Binder design against prefoldin subunit 1-like

The target is prefoldin subunit 1-like, from Homosclerophorida.

Target sequence: MDDELKKAFAELQIKAVDTAQRVQQTENEIETCRRAKQHALLTERELSTLPEVTRTYESFGAFYLLEPLQRVRESLLAKAEEKDEKIKSLEAHKEYLNKSVKEDEDNLRELLMQKQGRT

Starting minibinder sequence: MSEEEEEEEEAEELIREAERLFREASKNLPGGQARARKMMLAILLELLAGGYISDPEEAKALFRRVMGQ

Computed backbone of the complex, before any changes:
């Protein structure tokens, strides 16, 4: 095989393996964010759908305990939104990485076309 | 059987094996490593079909390297 082609193939393989590792790391971060979002929303929903907990606080006159719970619920919703924004950023980064590898693949294919035209 | 005919048969067998593995990789769900392997196998197949790799031992070495990722 042509030395120029050997070099381009080897460089693309190194790039593809490295990019695959980076994409997997990004996918893992996305999944971590998705789980964190889901846990935050489930916890918030559990707090909002427990009438016994609400009734217990009202019965004991624990007004200050009710306020901290509402702040916790608001914080959980804010956290879920933060994770959504992070997921969008990470998905854009993943797309960029995949496009970078695709460009190098296209460059190799262009090299093949040039060598066909020379012979 | 001539040496040239043996080399052509080996190249054809390598192309068929590469095509089989490409189809198998296409059935698996995308992982970063599976996607990279699939891309390199497709390029290797194009190199084999285009005659850019004339030495069967070179073709086998490249195939093993891609599959060993």

All structures and effects described here come from computation, and none has been measured by experiment.

As long as Q33R/A36K/E58A is included, the binder is predicted to underperform the starting design. Binder Q33 originally grazes target V17, A20 and Q21, and binder A36 sits against target A16. Binder E58 forms a salt bridge with target K6 and a hydrogen bond to the target's M1 backbone. The mutant cannot be placed reliably. Lysine may crowd A16, and alanine cannot make the glutamate's bonds, but the effects are not separable.

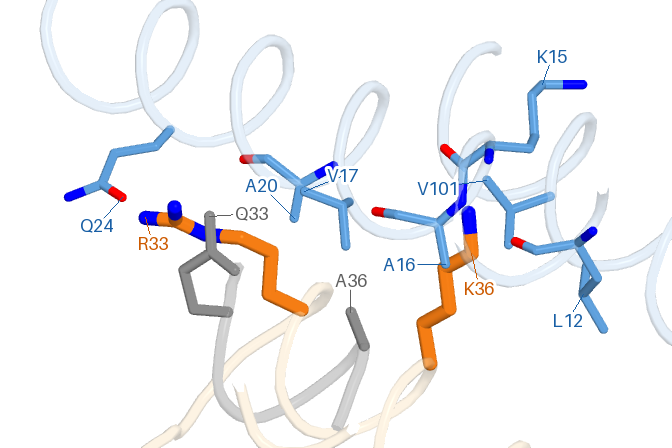
A36K and Q33R overlaid on the earlier pose near target A16, V17 and A20, with old side chains gray, new ones orange and target residues blue. Only one of the repeated predictions is pictured each time, with dashes for its possible hydrogen bonds; only those that persist from model to model count as bonds in the text.

Engineered into the starting design, the V66I replacement loosens predicted binding. Binder V66, in the third helix, rests against target F9, and with isoleucine the binding mode becomes uncertain. The contacts do not explain why so small an addition matters here.

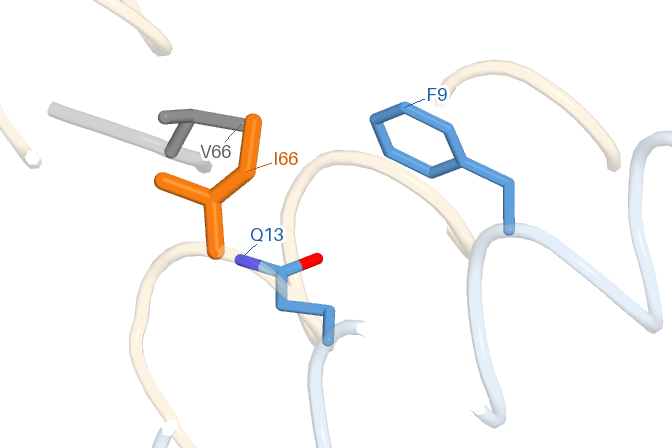
V66I overlaid on the earlier pose beside target F9 and Q13.

Carrying Y52F, the binder is predicted to bind more strongly than the starting design. Binder Y52, in a loop, lies against target L5, L112 and Q116 and hydrogen-bonds to Q116 and the L112 backbone. Phenylalanine gives up those bonds, keeps the packing and also reaches target K115. The site seems to value a nonpolar surface over a hydroxyl. This mutant becomes the best design so far.

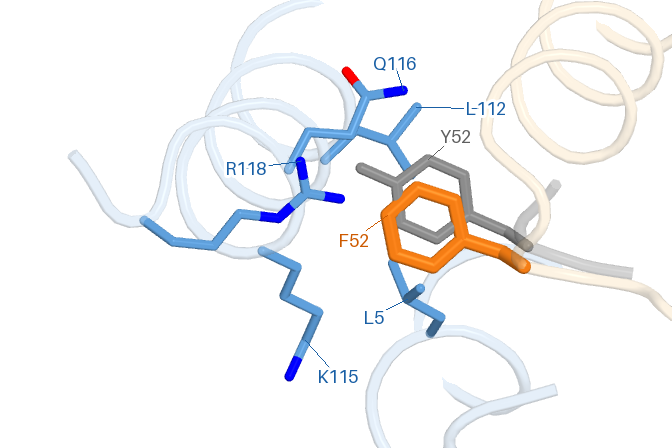
Y52F among target L5, L112, K115 and Q116.

As long as L44N is included, the binder is expected to fall far short of the best design so far. Binder L44, in the second helix, leans on target F9, while the asparagine mutant has no dependable placement. A short polar amide is probably a poor partner for that aromatic ring.

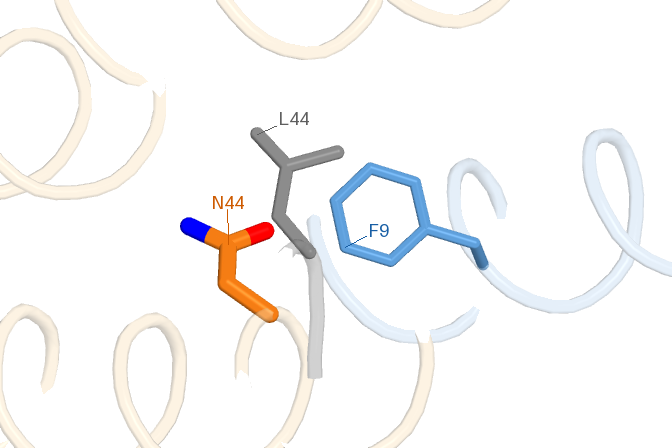
L44N beside target F9.

Engineered into the best design so far, L47F/L48I/L62A weakens computed binding. Binder L47 touches target M1, F9 and L112, binder L62 touches F9, and binder L48 makes no lasting target contact. How the mutant sits is unclear. Phenylalanine may crowd the site and alanine may leave a gap, though no single replacement can be blamed.

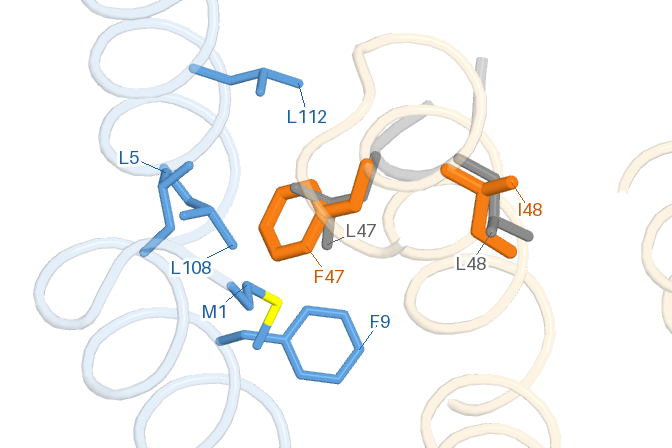
L47F and L48I, shown with target M1, L5, F9, L108 and L112.

Carrying M40Y, the binder is predicted to be much weaker than the best design so far. Binder M40 fits against target F9, L12 and Q13, and tyrosine leaves the complex poorly defined. A rigid ring presumably cannot follow this surface as flexible methionine does.

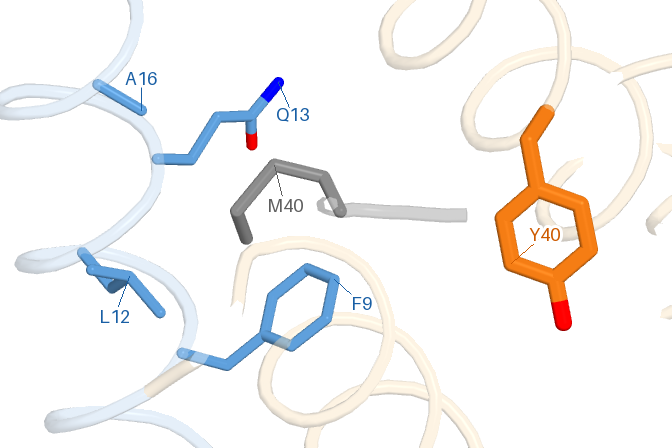
M40Y overlaid on the earlier pose near target F9, L12 and Q13.

As long as E58K is included, the binder is modelled to trail the best design so far by a wide margin. Binder E58 engages target M1 and K6, and no reliable arrangement emerges with lysine. Reversing the charge removes the salt bridge and may add repulsion from K6.

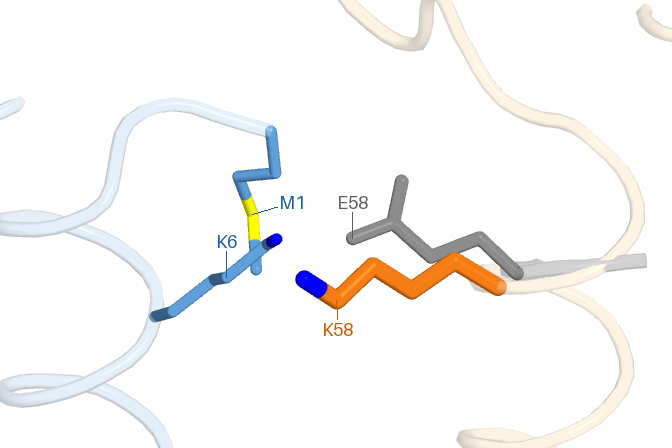
E58K overlaid on the earlier pose near target M1 and K6.

Engineered into the best design so far, L44E sharply loosens predicted binding. Glutamate replaces the binder leucine that meets target F9, and the mutant's position is unresolved. Together with the asparagine result, this suggests that the site needs a hydrophobic side chain.

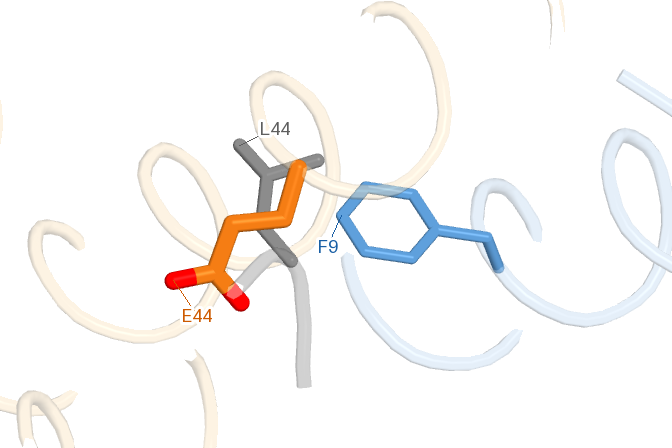
L44E overlaid on the earlier pose beside target F9.

Carrying L62V, the binder is expected to be far weaker than the best design so far. Binder L62 also rests on target F9, and the valine mutant has no trustworthy fit. Valine is hydrophobic but shorter and less suited to helices, so reach or shape probably matters too.

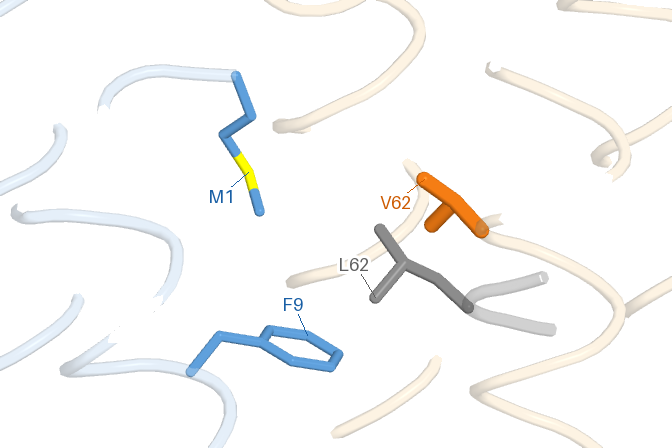
L62V overlaid on the earlier pose near target M1 and F9.

As long as L47M is included, the binder is predicted to outbind the best design so far. At this binder position, methionine meets the same target residues as leucine: M1, F9 and L112. With no new partner, the gain may come from an unbranched chain settling more comfortably among them. L47M is carried forward alongside Y52F.

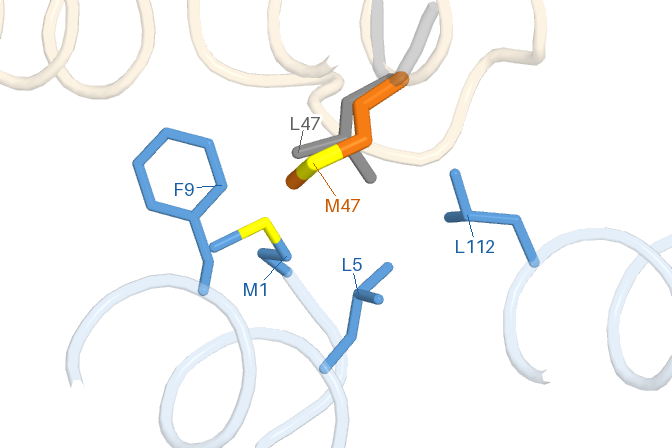
L47M among target M1, L5, F9 and L112.

Engineered into the best design so far, R35L reduces modelled affinity. Binder R35 only brushes target N98, and leucine finds no consistent partner. So light a contact does little to explain the loss.

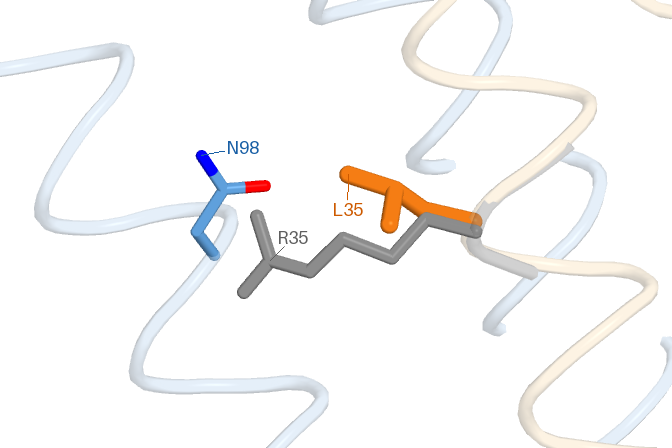
R35L near target N98.

Carrying M47I, the binder is predicted to be much weaker than the best design so far. Binder M47 nestles among target M1, F9 and L112, whereas the isoleucine mutant cannot be positioned with confidence. Since leucine is tolerated, branching right next to the backbone is a plausible cause.

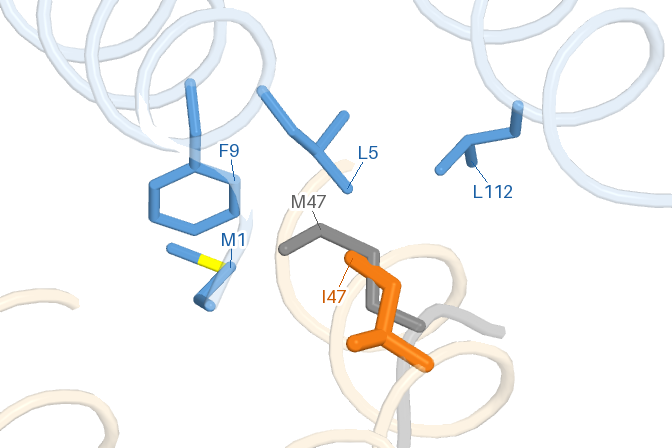
M47I overlaid on the earlier pose near target M1, F9 and L112.

As long as M40H is included, the binder is expected to underperform the best design so far badly. Histidine displaces the binder methionine lying against target F9, L12 and Q13, and the binding mode is again uncertain. Like tyrosine, it puts a stiff ring with a polar group where a pliable nonpolar chain apparently fits better.

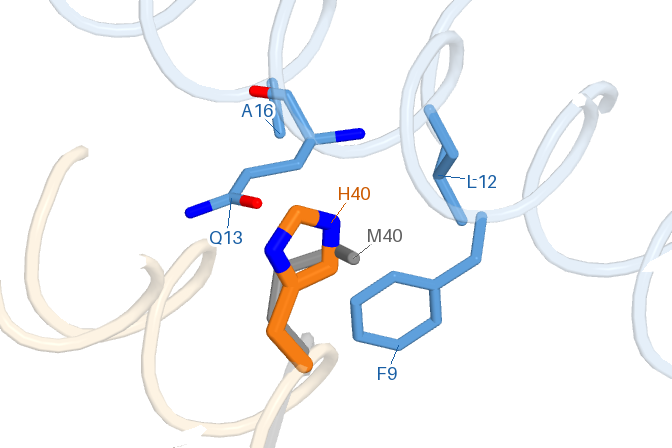
M40H overlaid on the earlier pose near target F9, L12 and Q13.

Engineered into the best design so far, F52L leaves predicted binding about the same. Leucine in the binder's loop keeps phenylalanine's contacts with target L5, L112, K115 and Q116. Hydrophobic coverage therefore seems to matter more than aromaticity. With no clear gain, F52 stays.

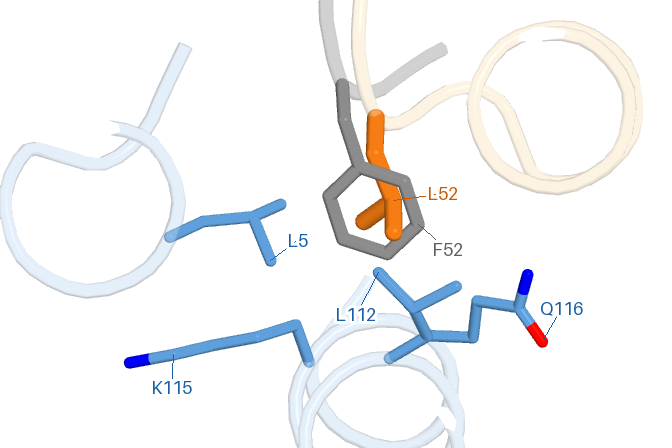
F52L among target L5, L112, K115 and Q116.

Carrying E58N, the binder is modelled as far weaker than the best design so far. Binder E58 bonds to target K6 and the M1 backbone, and the asparagine mutant has no reliable placement. Asparagine can hydrogen-bond but is shorter and neutral, suggesting that polarity cannot substitute for glutamate's charge and reach.

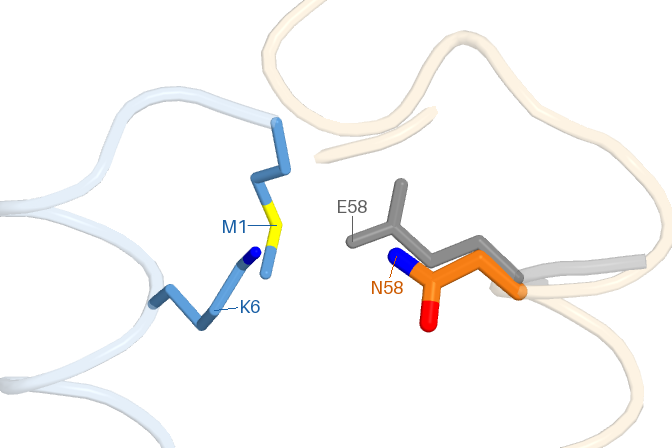
E58N overlaid on the earlier pose near target M1 and K6.

As long as G32H is included, the binder is predicted to outbind the best design so far. Binder G32, in the second helix, scarcely reaches target A20. Histidine lies against target A20, V23, Q24 and E27 and hydrogen-bonds to E27, while binder Q33 now settles against A20. The ring appears to extend the interface over a partly polar patch that glycine leaves uncovered. G32H is kept.

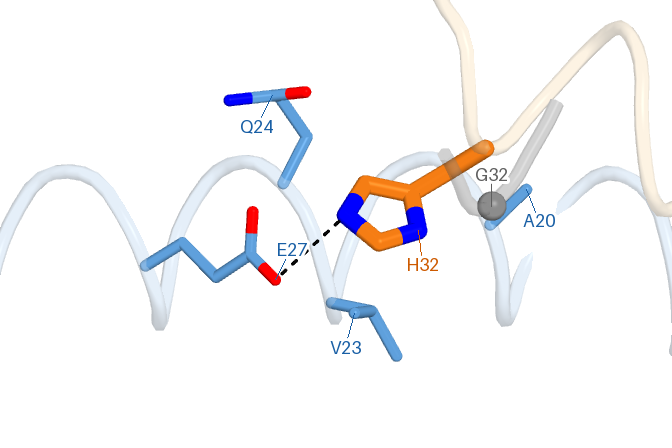
G32H beside target A20, V23, Q24 and E27.

Engineered into the best design so far, A18L/A42S/V66I tightens predicted binding. Binder position 18, in the first helix, has no sustained target contact before or after. Binder A42 just skims target R109, whereas serine hydrogen-bonds to it. Binder I66 keeps valine's contact with target F9. The serine bond is a plausible contributor, but nothing isolates it. V66I alone lowers predicted binding in the starting design, so its value here is uncertain. All three replacements are carried forward.

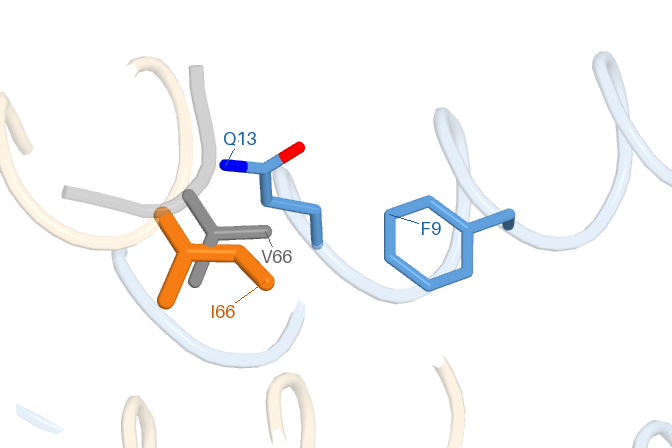
V66I beside target F9 and Q13.

Carrying M47W, the binder is expected to be far weaker than the best design so far. Tryptophan retains the binder methionine's contacts with target M1, F9 and L112 and adds L5 and L108. Elsewhere, binder H32 loses target E27 and bonds to Q24 instead, and binder E46 no longer lies snugly against target R109. The bulky ring may shift the whole helix, so touching more residues need not mean a better fit.

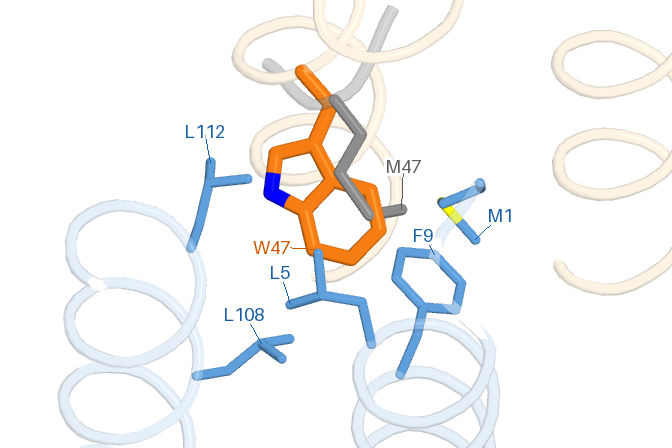
M47W among target M1, L5, F9, L108 and L112.

As long as I66Q is included, the binder is predicted to underperform the best design so far. Binder I66 rests on target F9, but glutamine contacts target Q13 instead, and binder E58 loses its hydrogen bond to the target's M1 backbone. Giving up nonpolar contact with F9 is a likely part of the cost.

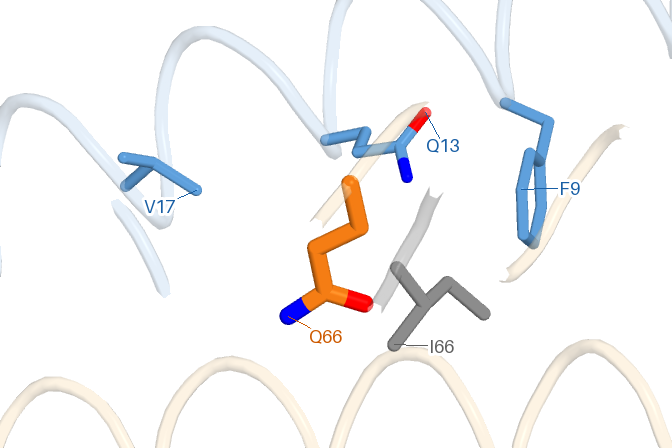
I66Q near target F9, Q13 and V17.

The best design overall carries A18L/G32H/A42S/L47M/Y52F/V66I. It is predicted to bind far better than the starting design, with a confidently modelled interface.

Final sequence: MSEEEEEEEEAEELIRELERLFREASKNLPGHQARARKMMLSILLEMLAGGFISDPEEAKALFRRIMGQ

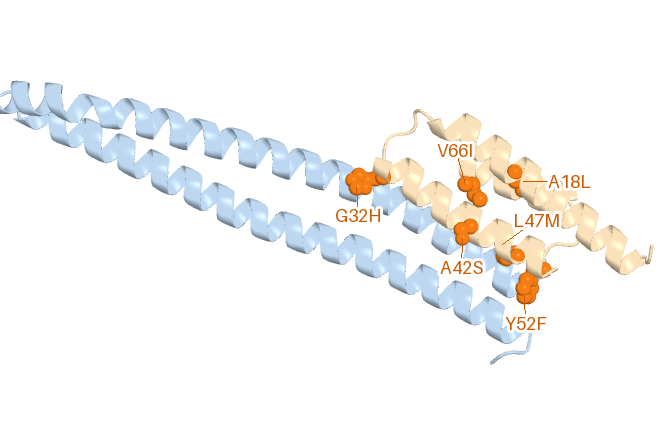
The final complex, with the target pale blue, the binder pale orange and side chains that differ from the start as orange spheres.

The predictions favor a close hydrophobic fit around target F9, supplied by binder M40, I43, L44, M47, L62 and I66. Methionine is preferred at binder positions 40 and 47, leucine at 44 and 62, and a nonpolar residue at 66. Binder position 52 does well with phenylalanine or leucine against target L5, L112, K115 and Q116. Binder A36 against target A16, and binder M39 against target L12, V101 and E105, extend the packing, though neither is varied alone.

Around this core, the predictions favor binder E58 paired with target K6 and the M1 backbone, and binder H32 reaching target E27. Binder S42 and E46 both engage target R109, with their individual value untested, and binder R35 is preferable to leucine. The changes to avoid are rings at binder position 40, isoleucine or tryptophan at 47, polar side chains at 44 or 66, a shorter side chain at 62, and loss of the negative charge at 58.